# Residue replacements in a minibinder against glutathione S-transferase

The binder covers a mixed surface of loops and helices on glutathione S-transferase from Amylibacter, where exposed aromatic rings lie among arginines, lysines and aspartates. All structures and binding outcomes here are computed, not measured.

Target sequence: MPRPILYSFRRCPYAMRARLALEAGGIDVELREIIFRDKAPEFLATSPKGTVPVLVSDNDVLLEESLDIIRWSMEASKAGEILTPDAGSTDKAIALIERMDADFKPHLDKYKYASRYEDVDGIASRSEGSKFIEELEDMLAGQPYLYGQKRSVADIGVAPFVRQFAHVDQDWFYGQDWTNAIKWLDAFKASPEFLRIMKKYPKWVAGDDAIIFPPEID

Starting 94-residue minibinder: SLAEKAVNKVKGKITVDELLDRLQEFFSENDLFDLARYFFDEVQKRGLKTFEDIIKLLLKIVEKNKIAFGANGKKAKKLFKFVFGIDDYDEFVR

Predicted starting complex, target first:
């Protein structure tokens, strides 16, 4: 029986979302680590867009967007129970992730890589992106997760990008009056689930023995 | 030049493939995902095969993306240590 195949890059925040959802669901996949130095030809034949994550399901459905992989995981497994918020709703959590992708992510890119965009002030983009962090700060008042007392799809969809934002200039980020967001981010980075999905994997080459993700807990 | 000094640290000591492997690992471990994609796409597209050409591209990326390389050049210092074996970045770049 063929397992689903996940094409991933360890440090890609979109791929982190996919791996976190698969981990939550206990969905065994064949993980194929892609590196930019030498993308496997089989990956490019499967998804000519050439971006990660990409999941090929056990019935050959191609999912080329991280949110589609999350939705698939929640529908196909116990991830649906594990990642449903205890306050608010799954629909609201997904809408937050979509707004982050549309509004925050462009500011993050301009902050991090201002020289690749004409007429962009990276510090101004940091200020625009900070509005989203301030919204998260308010949401995290009095609770450990974005939608309540347990981790949900909102946390796994948002935290990888807040991590990227924080890591551009950690002294600046940790100096902000964002006590709740900082606590939440640090808990995410230290969580067993995040550490599990951040295991290093060798570059995939066709013909290699399959690497099964999630890795064994021991 | 800085490029010539950096080339001298690795040319004749490692292969170009080993240089590229170190760069892939550096970008991977330092949250420079989009710069890694750009760098390796340019190396492939331009057919860059020499230490000189690869290191010139690298140094241009470092210069043009100072925010991504962190406050006070933290990630640039890590790059020079990890890839070129340079412990005193500030002295090396003068």
């Amino acid at each position: 029986m063929p397992r689903p195949i996940l094409y991933s890059f360890r440090r890609c925040p979109y791929a982190m979302r996919a791996r976190l959802a698969l981990e939550a669901g206990g969905i065994d996949v064949e993980l194929r680590e892609i590196i930019f130095r030498d993308k496997a030809p089989e990956f490019l034949a499967t998804s000519p867009k050439g971006t990660v994550p990409v999941l090929v399901s056990d019935n050959d459905v191609l999912l080329e967007e991280s949110l589609d992989i999350i939705r698939w995981s929640m529908e196909a497994s116990k991830a649906g129970e594990i990642l449903t918020p205890d306050a608010g709703s799954t629909d609201k959590a997904i809408a937050l992730i979509e707004r982050m992708d549309a509004d925050f992510k462009p500011h993050l890119d301009k902050y991090k890589y201002a020289s690749r965009y004409e007429d962009v002030d990276g510090i101004a983009s940091r200020s625009e992106g900070s509005k989203f962090i301030e919204e998260l700060e308010d949401m995290l008042a009095g609770q450990p997760y974005l939608y309540g007392q347990k981790r949900s799809v909102a946390d796994i969809g948002v935290a990888p990008f807040v991590r990227q934002f924080a890591h551009v200039d950690q002294d600046w980020f940790y100096g902000q009056d964002w006590t709740n967001a900082i606590k939440w981010l640090d808990a995410f980075k230290a969580s067993p689930e995040f550490l599990r999905i951040m295991k290093k994997y060798p570059k995939w080459v066709a013909g290699d023995d399959a690497i099964i993700f999630p890795p064994e807990i021991d | 030049s800085l490029a010539e000094k950096a080339v001298n640290k690795v040319k004749g000591k490692i292969t170009v493939d080993e240089l590229l492997d170190r760069l892939q690992e550096f970008f991977s471990e330092n949250d420079l995902f989009d710069l890694a994609r750009y760098f390796f796409d340019e190396v492939q597209k331009r057919g860059l095969k020499t230490f000189e050409d690869i290191i010139k591209l690298l140094l241009k990326i470092v210069e043009k993306n100072k925010i991504a390389f962190g406050a006070n050049g933290k990630k640039a210092k890590k790059l020079f240590k990890f890839v070129f074996g340079i412990d005193d970045y500030d002295e090396f770049v003068r």

Each mutant is built from, and compared with, the best design so far, called the parent. Replacements always refer to the binder.

## Phe33Met, Ala36Gly, Arg37Met

All three helix 3 residues touch target Phe36, and binder Phe33 also meets target Phe9 and Cys12. Were the binder to take on these replacements, the predicted result would be improved binding, so this mutant becomes the parent.

Both methionines keep their predecessors' partners, while Gly36 only grazes the target. Binder Gln24, Phe27 and Ser28 now reach target Phe36, though Glu29 loses its salt bridge to target Lys200. Flexible, nonpolar side chains beside a glycine may let the ring nestle deeper.

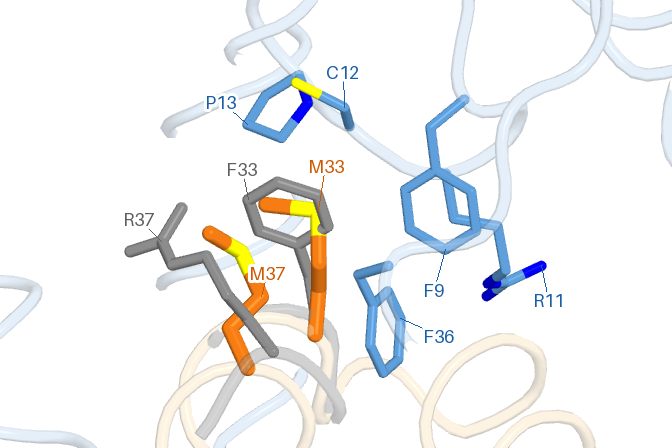
Phe33Met and Arg37Met near target Phe9, Cys12 and Phe36, with old side chains gray, new ones orange and target residues blue. Only one of the repeated predictions is pictured each time, with dashes for its possible hydrogen bonds; some don't hold up in repeat predictions, and the text doesn't count them.

## Gln24Phe, Phe40Tyr

Gln24, in helix 2, touches target Ile35, Phe36 and Arg37 and hydrogen-bonds to the last one's backbone. Phe40, in helix 3, rests against target Phe36 and Arg37. In the prediction, this mutant seems to bind far less strongly than the parent.

No reliable pose emerges. Phenylalanine cannot make the glutamine's hydrogen bond, but neither replacement can be blamed individually.

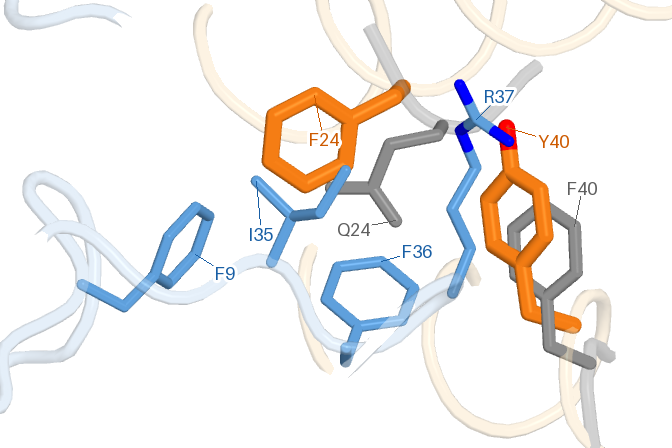
Gln24Phe and Phe40Tyr beside target Phe9, Ile35, Phe36 and Arg37.

## Gly36Phe, Phe40Tyr

Binder Gly36 skims target Phe36, and Phe40 lies against that ring and target Arg37. With both replacements included, the binder is predicted to underperform the parent.

Its placement is uncertain. A ring in place of glycine may crowd target Phe36.

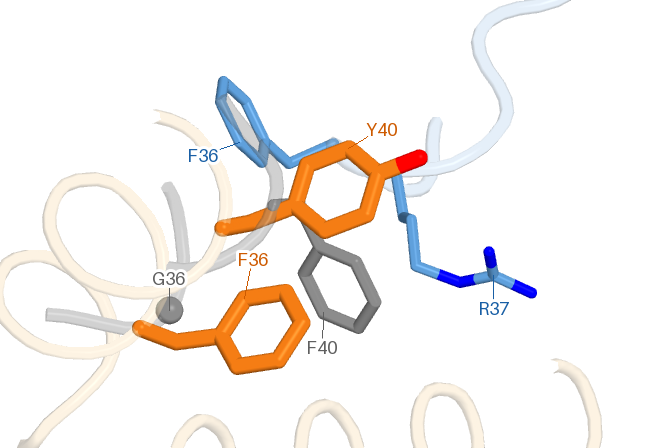
Gly36Phe and Phe40Tyr beside target Phe36 and Arg37.

## Glu29Asp, Gly36His

Glu29, in helix 2, forms a salt bridge with target Arg10, while Gly36 sits at the edge of target Phe36. One would expect this mutant to bind much more weakly than the parent.

The model cannot place it confidently. Aspartate keeps the charge but shortens the reach, and histidine again adds bulk at binder position 36. Either could hurt.

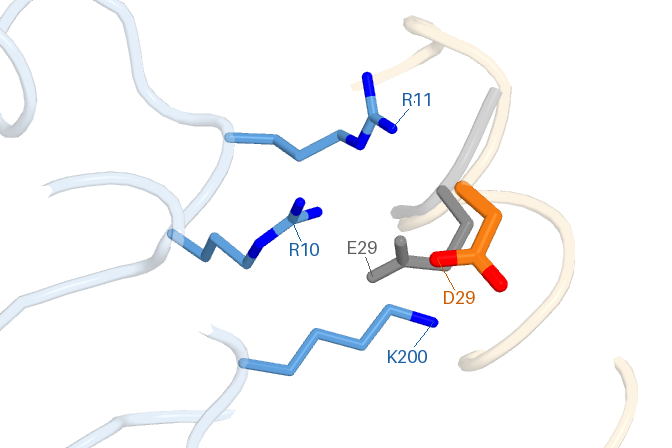
Glu29Asp beside target Arg10, Arg11 and Lys200.

## Gln24Phe, Leu35Gln, Phe40Tyr

Binder Gln24 and Phe40 both contact target Phe36 and Arg37, and Leu35, in helix 3, leans on target Tyr113. Making these replacements would bring a large predicted loss of binding.

There is no dependable pose to interpret. Adding Leu35Gln does not rescue the pair tried earlier.

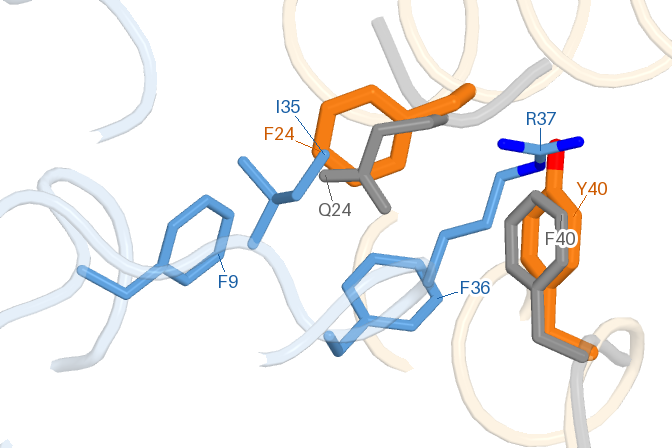
Gln24Phe and Phe40Tyr near target Phe9, Ile35, Phe36 and Arg37.

## Leu35Gln, Phe40Tyr, Ala71Ser

Leu35 contacts target Tyr113, Phe40 contacts target Phe36 and Arg37, and Ala71, in a loop, brushes target Asp169. This mutant appears, by computation, to bind far more strongly than the parent, and takes its place.

Gln35 stays on target Tyr113 and adds a hydrogen bond to the backbone of target Lys112. Ser71 hydrogen-bonds to target Asp169 through both side chain and backbone, while Tyr40 keeps the old contacts. Binder Asp34 gains a salt bridge with target Lys112 and no longer sits near the like-charged target Asp109. These polar pairings plausibly explain the gain, though no replacement is isolated.

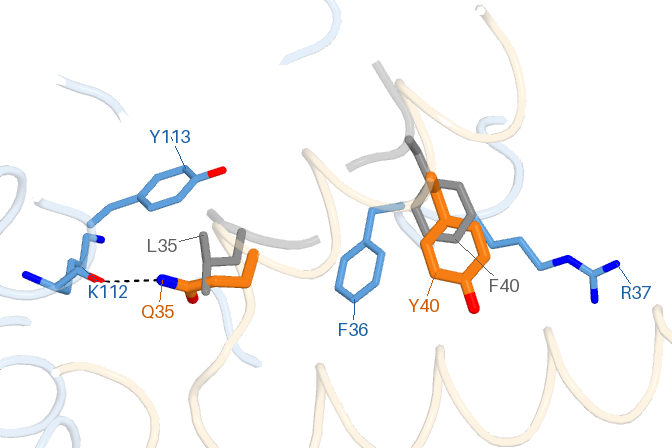
Leu35Gln and Phe40Tyr with target Phe36, Arg37, Lys112 and Tyr113.

## Gln24Met, Glu29Asp

Gln24 spans target Ile35, Phe36 and Arg37, and Glu29 now pairs with target Arg10 and Arg11. As long as it carries both replacements, the binder is expected to fall far short of the parent.

No convincing pose is found. Glu29Asp has now appeared in two poor mutants, suggesting that reach matters, although it never appears alone.

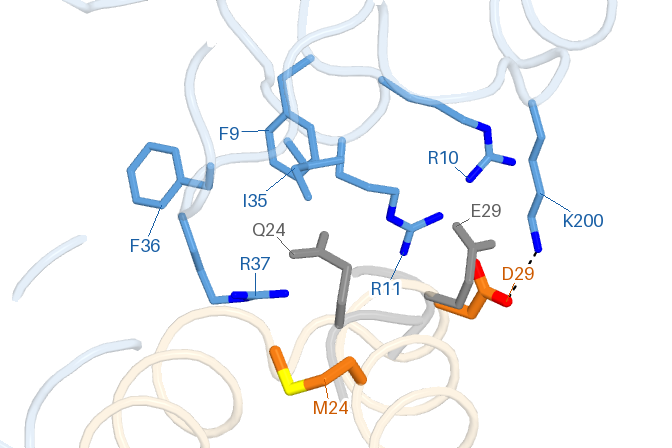
Gln24Met and Glu29Asp with target Arg10, Arg11, Ile35, Phe36 and Arg37.

## Lys5Arg, Gln24Phe

Lys5, in helix 1, has no lasting target contact. Gln24 lies along target Ile35, Phe36 and Arg37, hydrogen-bonding to the backbone. One would expect this mutant to bind more tightly than the parent, and it is carried forward.

Phe24 gives up the hydrogen bond but keeps those neighbors and adds target Phe9, while binder Leu20, Phe27 and Ser28 each lose a packing contact. Arg5 stays off the interface, so the ring's fit in this hydrophobic patch is the likelier cause. Phe24 appeared in two poor mutants lacking Ser71 and Arg5, so its value seems to depend on context.

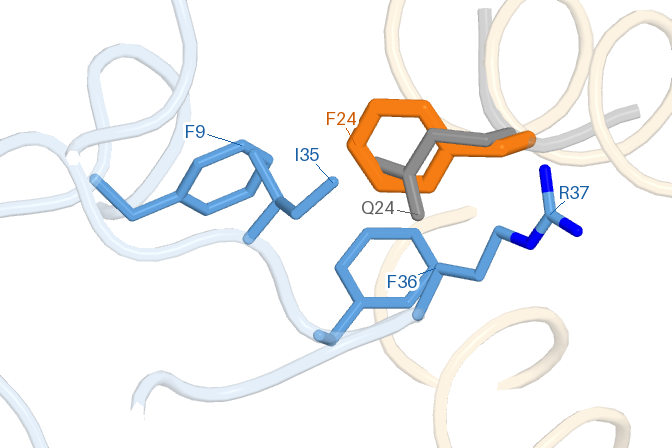
Gln24Phe among target Phe9, Ile35, Phe36 and Arg37.

## Leu20Lys, Asp34Pro, Tyr38Arg

Leu20, in helix 2, grazes target Arg37. In helix 3, Asp34 and Tyr38 touch target Tyr113, and Asp34 pairs with target Lys112. Were the binder to adopt these replacements, modelled binding would weaken.

Pro34 loses the salt bridge, Arg38 scarcely reaches target Tyr113, and Lys20 makes no steady contact. Binder Asp17 also lets go of target Arg37. Making the binder more positive probably suits this basic surface poorly.

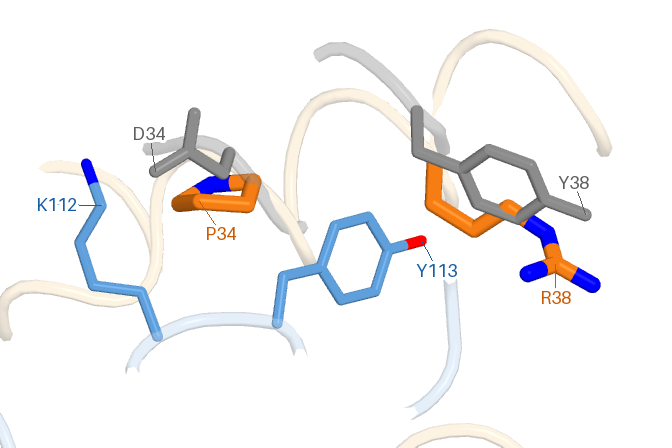
Asp34Pro and Tyr38Arg beside target Lys112 and Tyr113.

## Leu20Met, Phe24Ile, Glu29Lys

Leu20 brushes target Arg37, Phe24 sits in the patch around target Phe36, and Glu29 pairs with target Arg10, Arg11 and Lys200. It seems from the model that this mutant binds far less strongly than the parent.

Its pose is unresolved. Lys29 would face a cluster of like charges, and Ile24 may underfill the ring's space.

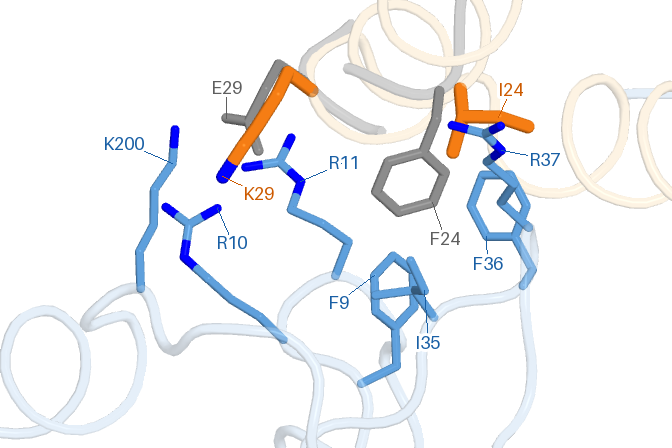
Phe24Ile and Glu29Lys overlaid on the parent's pose, near target Phe9, Arg10, Arg11, Phe36 and Lys200.

## Asp21Asn, Glu25Asp, Lys74Leu

Asp21 and Glu25, in helix 2, form salt bridges with target Arg37 and Lys200 respectively, and Lys74, in helix 5, with target Asp171. With these replacements in place, the binder is computed to trail the parent.

Asn21 keeps only a hydrogen bond to target Arg37, while Asp25 and Leu74 lose steady contact. Binder Phe24 and Tyr40 also slip off target Phe36. The lost charge pairs are a likely cause.

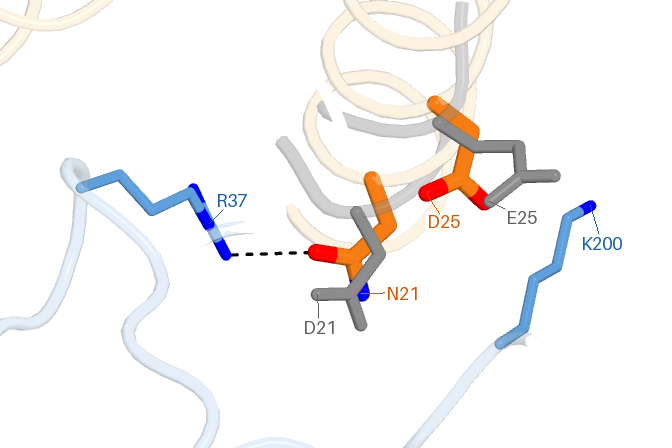
Asp21Asn and Glu25Asp beside target Arg37 and Lys200.

## Leu20Glu, Met37Trp

Leu20 lightly touches target Arg37, and Met37 rests on target Phe36. Compared with the parent, one would expect much weaker binding.

No trustworthy pose results. Glutamate could in principle pair with the arginine, so suspicion falls on tryptophan's rigid bulk, without proof.

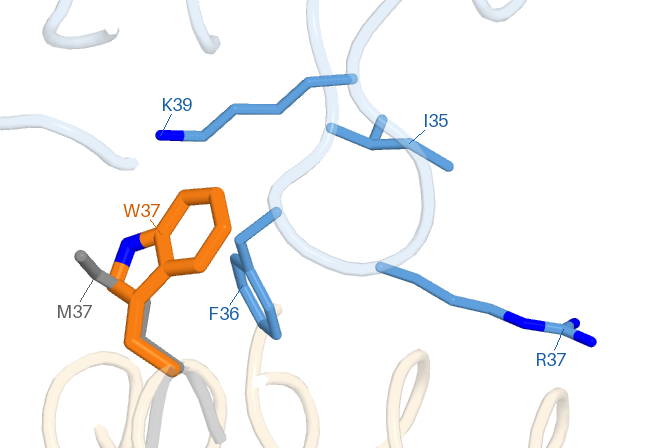
Met37Trp overlaid on the parent's pose, near target Ile35, Phe36, Arg37 and Lys39.

## Phe24His, Gln35Thr

Phe24 touches target Phe9, Ile35, Phe36 and Arg37. Gln35 touches target Tyr113 and hydrogen-bonds to the backbone of target Lys112. Taking on this pair would mean a predicted loss of binding.

His24 gains a hydrogen bond to the backbone of target Phe36 but loses target Phe9. Thr35, probably too short, drops its hydrogen bond, and binder Asp34 again lies near target Asp109. The new bond apparently cannot offset these costs.

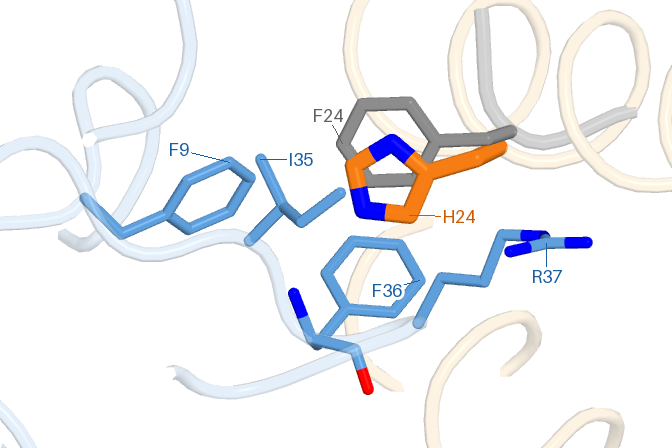
Phe24His among target Phe9, Ile35, Phe36 and Arg37.

## Met37Ser, Asn65His, Ser71Asp

Met37 contacts target Phe36. In the loop, Asn65 touches target Tyr113 and hydrogen-bonds to target Ser115, while Ser71 bonds to target Asp169. This mutant appears in the prediction to bind far less strongly than the parent.

The complex has no well-defined pose. Asp71 may repel target Asp169, and Ser37 offers little nonpolar surface. The histidine's part is unclear.

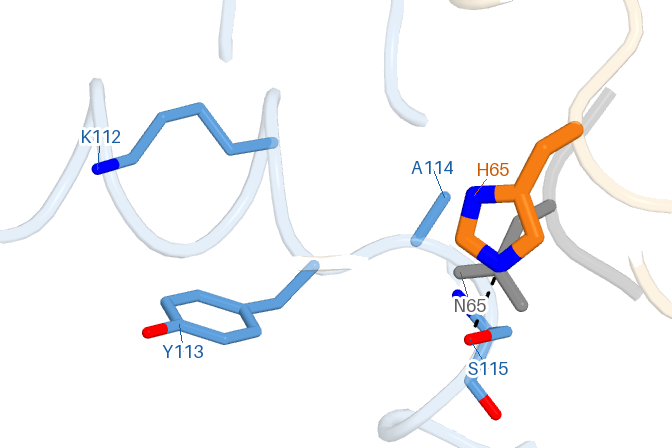
Asn65His beside target Lys112, Tyr113, Ala114 and Ser115.

## Tyr40Phe, Ile67Asn, Lys75Pro

Tyr40 lies against target Phe36 and Arg37, and loop residue Ile67 against target Tyr111, Gly122 and Ile123. Lys75, in helix 5, hydrogen-bonds to the backbone of target His167 and Val168. So long as these replacements are present, the binder is predicted to badly underperform the parent.

No pose is credible. Asn67 would put a polar group on a greasy patch, and Pro75 would remove the lysine's bonds and could distort the helix. Earlier parents tolerate Phe40, making it a weaker suspect.

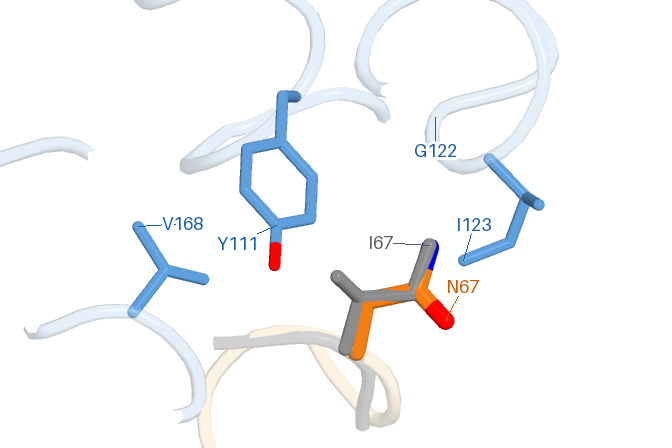
Ile67Asn overlaid on the parent's pose, near target Tyr111, Gly122, Ile123 and Val168.

## The resulting design

The best design overall is the Lys5Arg, Gln24Phe mutant, which inherits Phe33Met, Leu35Gln, Ala36Gly, Arg37Met, Phe40Tyr and Ala71Ser. Its modelled interface is confident, and it is predicted to bind far better than the starting binder.

Final sequence: SLAERAVNKVKGKITVDELLDRLFEFFSENDLMDQGMYFYDEVQKRGLKTFEDIIKLLLKIVEKNKIAFGSNGKKAKKLFKFVFGIDDYDEFVR

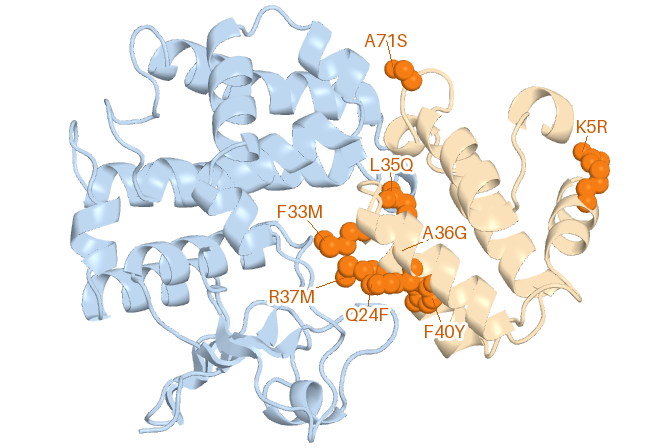
The final complex, with the target pale blue, the binder pale orange and side chains that differ from the start as orange spheres.

## What this target wants

Since replacements come in groups, these preferences are inferences. Around target Phe9 and Phe36, the predictions favor nonpolar and aromatic packing from binder Met33, Met37, Tyr40 and, in this final context, Phe24, with a tiny residue at position 36. Binder Tyr38 and Ile67 cover target Tyr113 and Tyr111 respectively.

The target's basic residues favor acids at binder positions 17, 21, 25, 29, 31 and 34, with glutamate's length at 25 and 29. Binder Gln35, Asn65 and Ser71 supply neutral hydrogen bonds, while Lys74 and Lys75 meet target Asp171 and the nearby backbone.

The predictions discourage rings at binder position 36, tryptophan or serine at 37, positive charge at 29, negative charge at 71, a polar residue at 67, and prolines that displace polar contacts.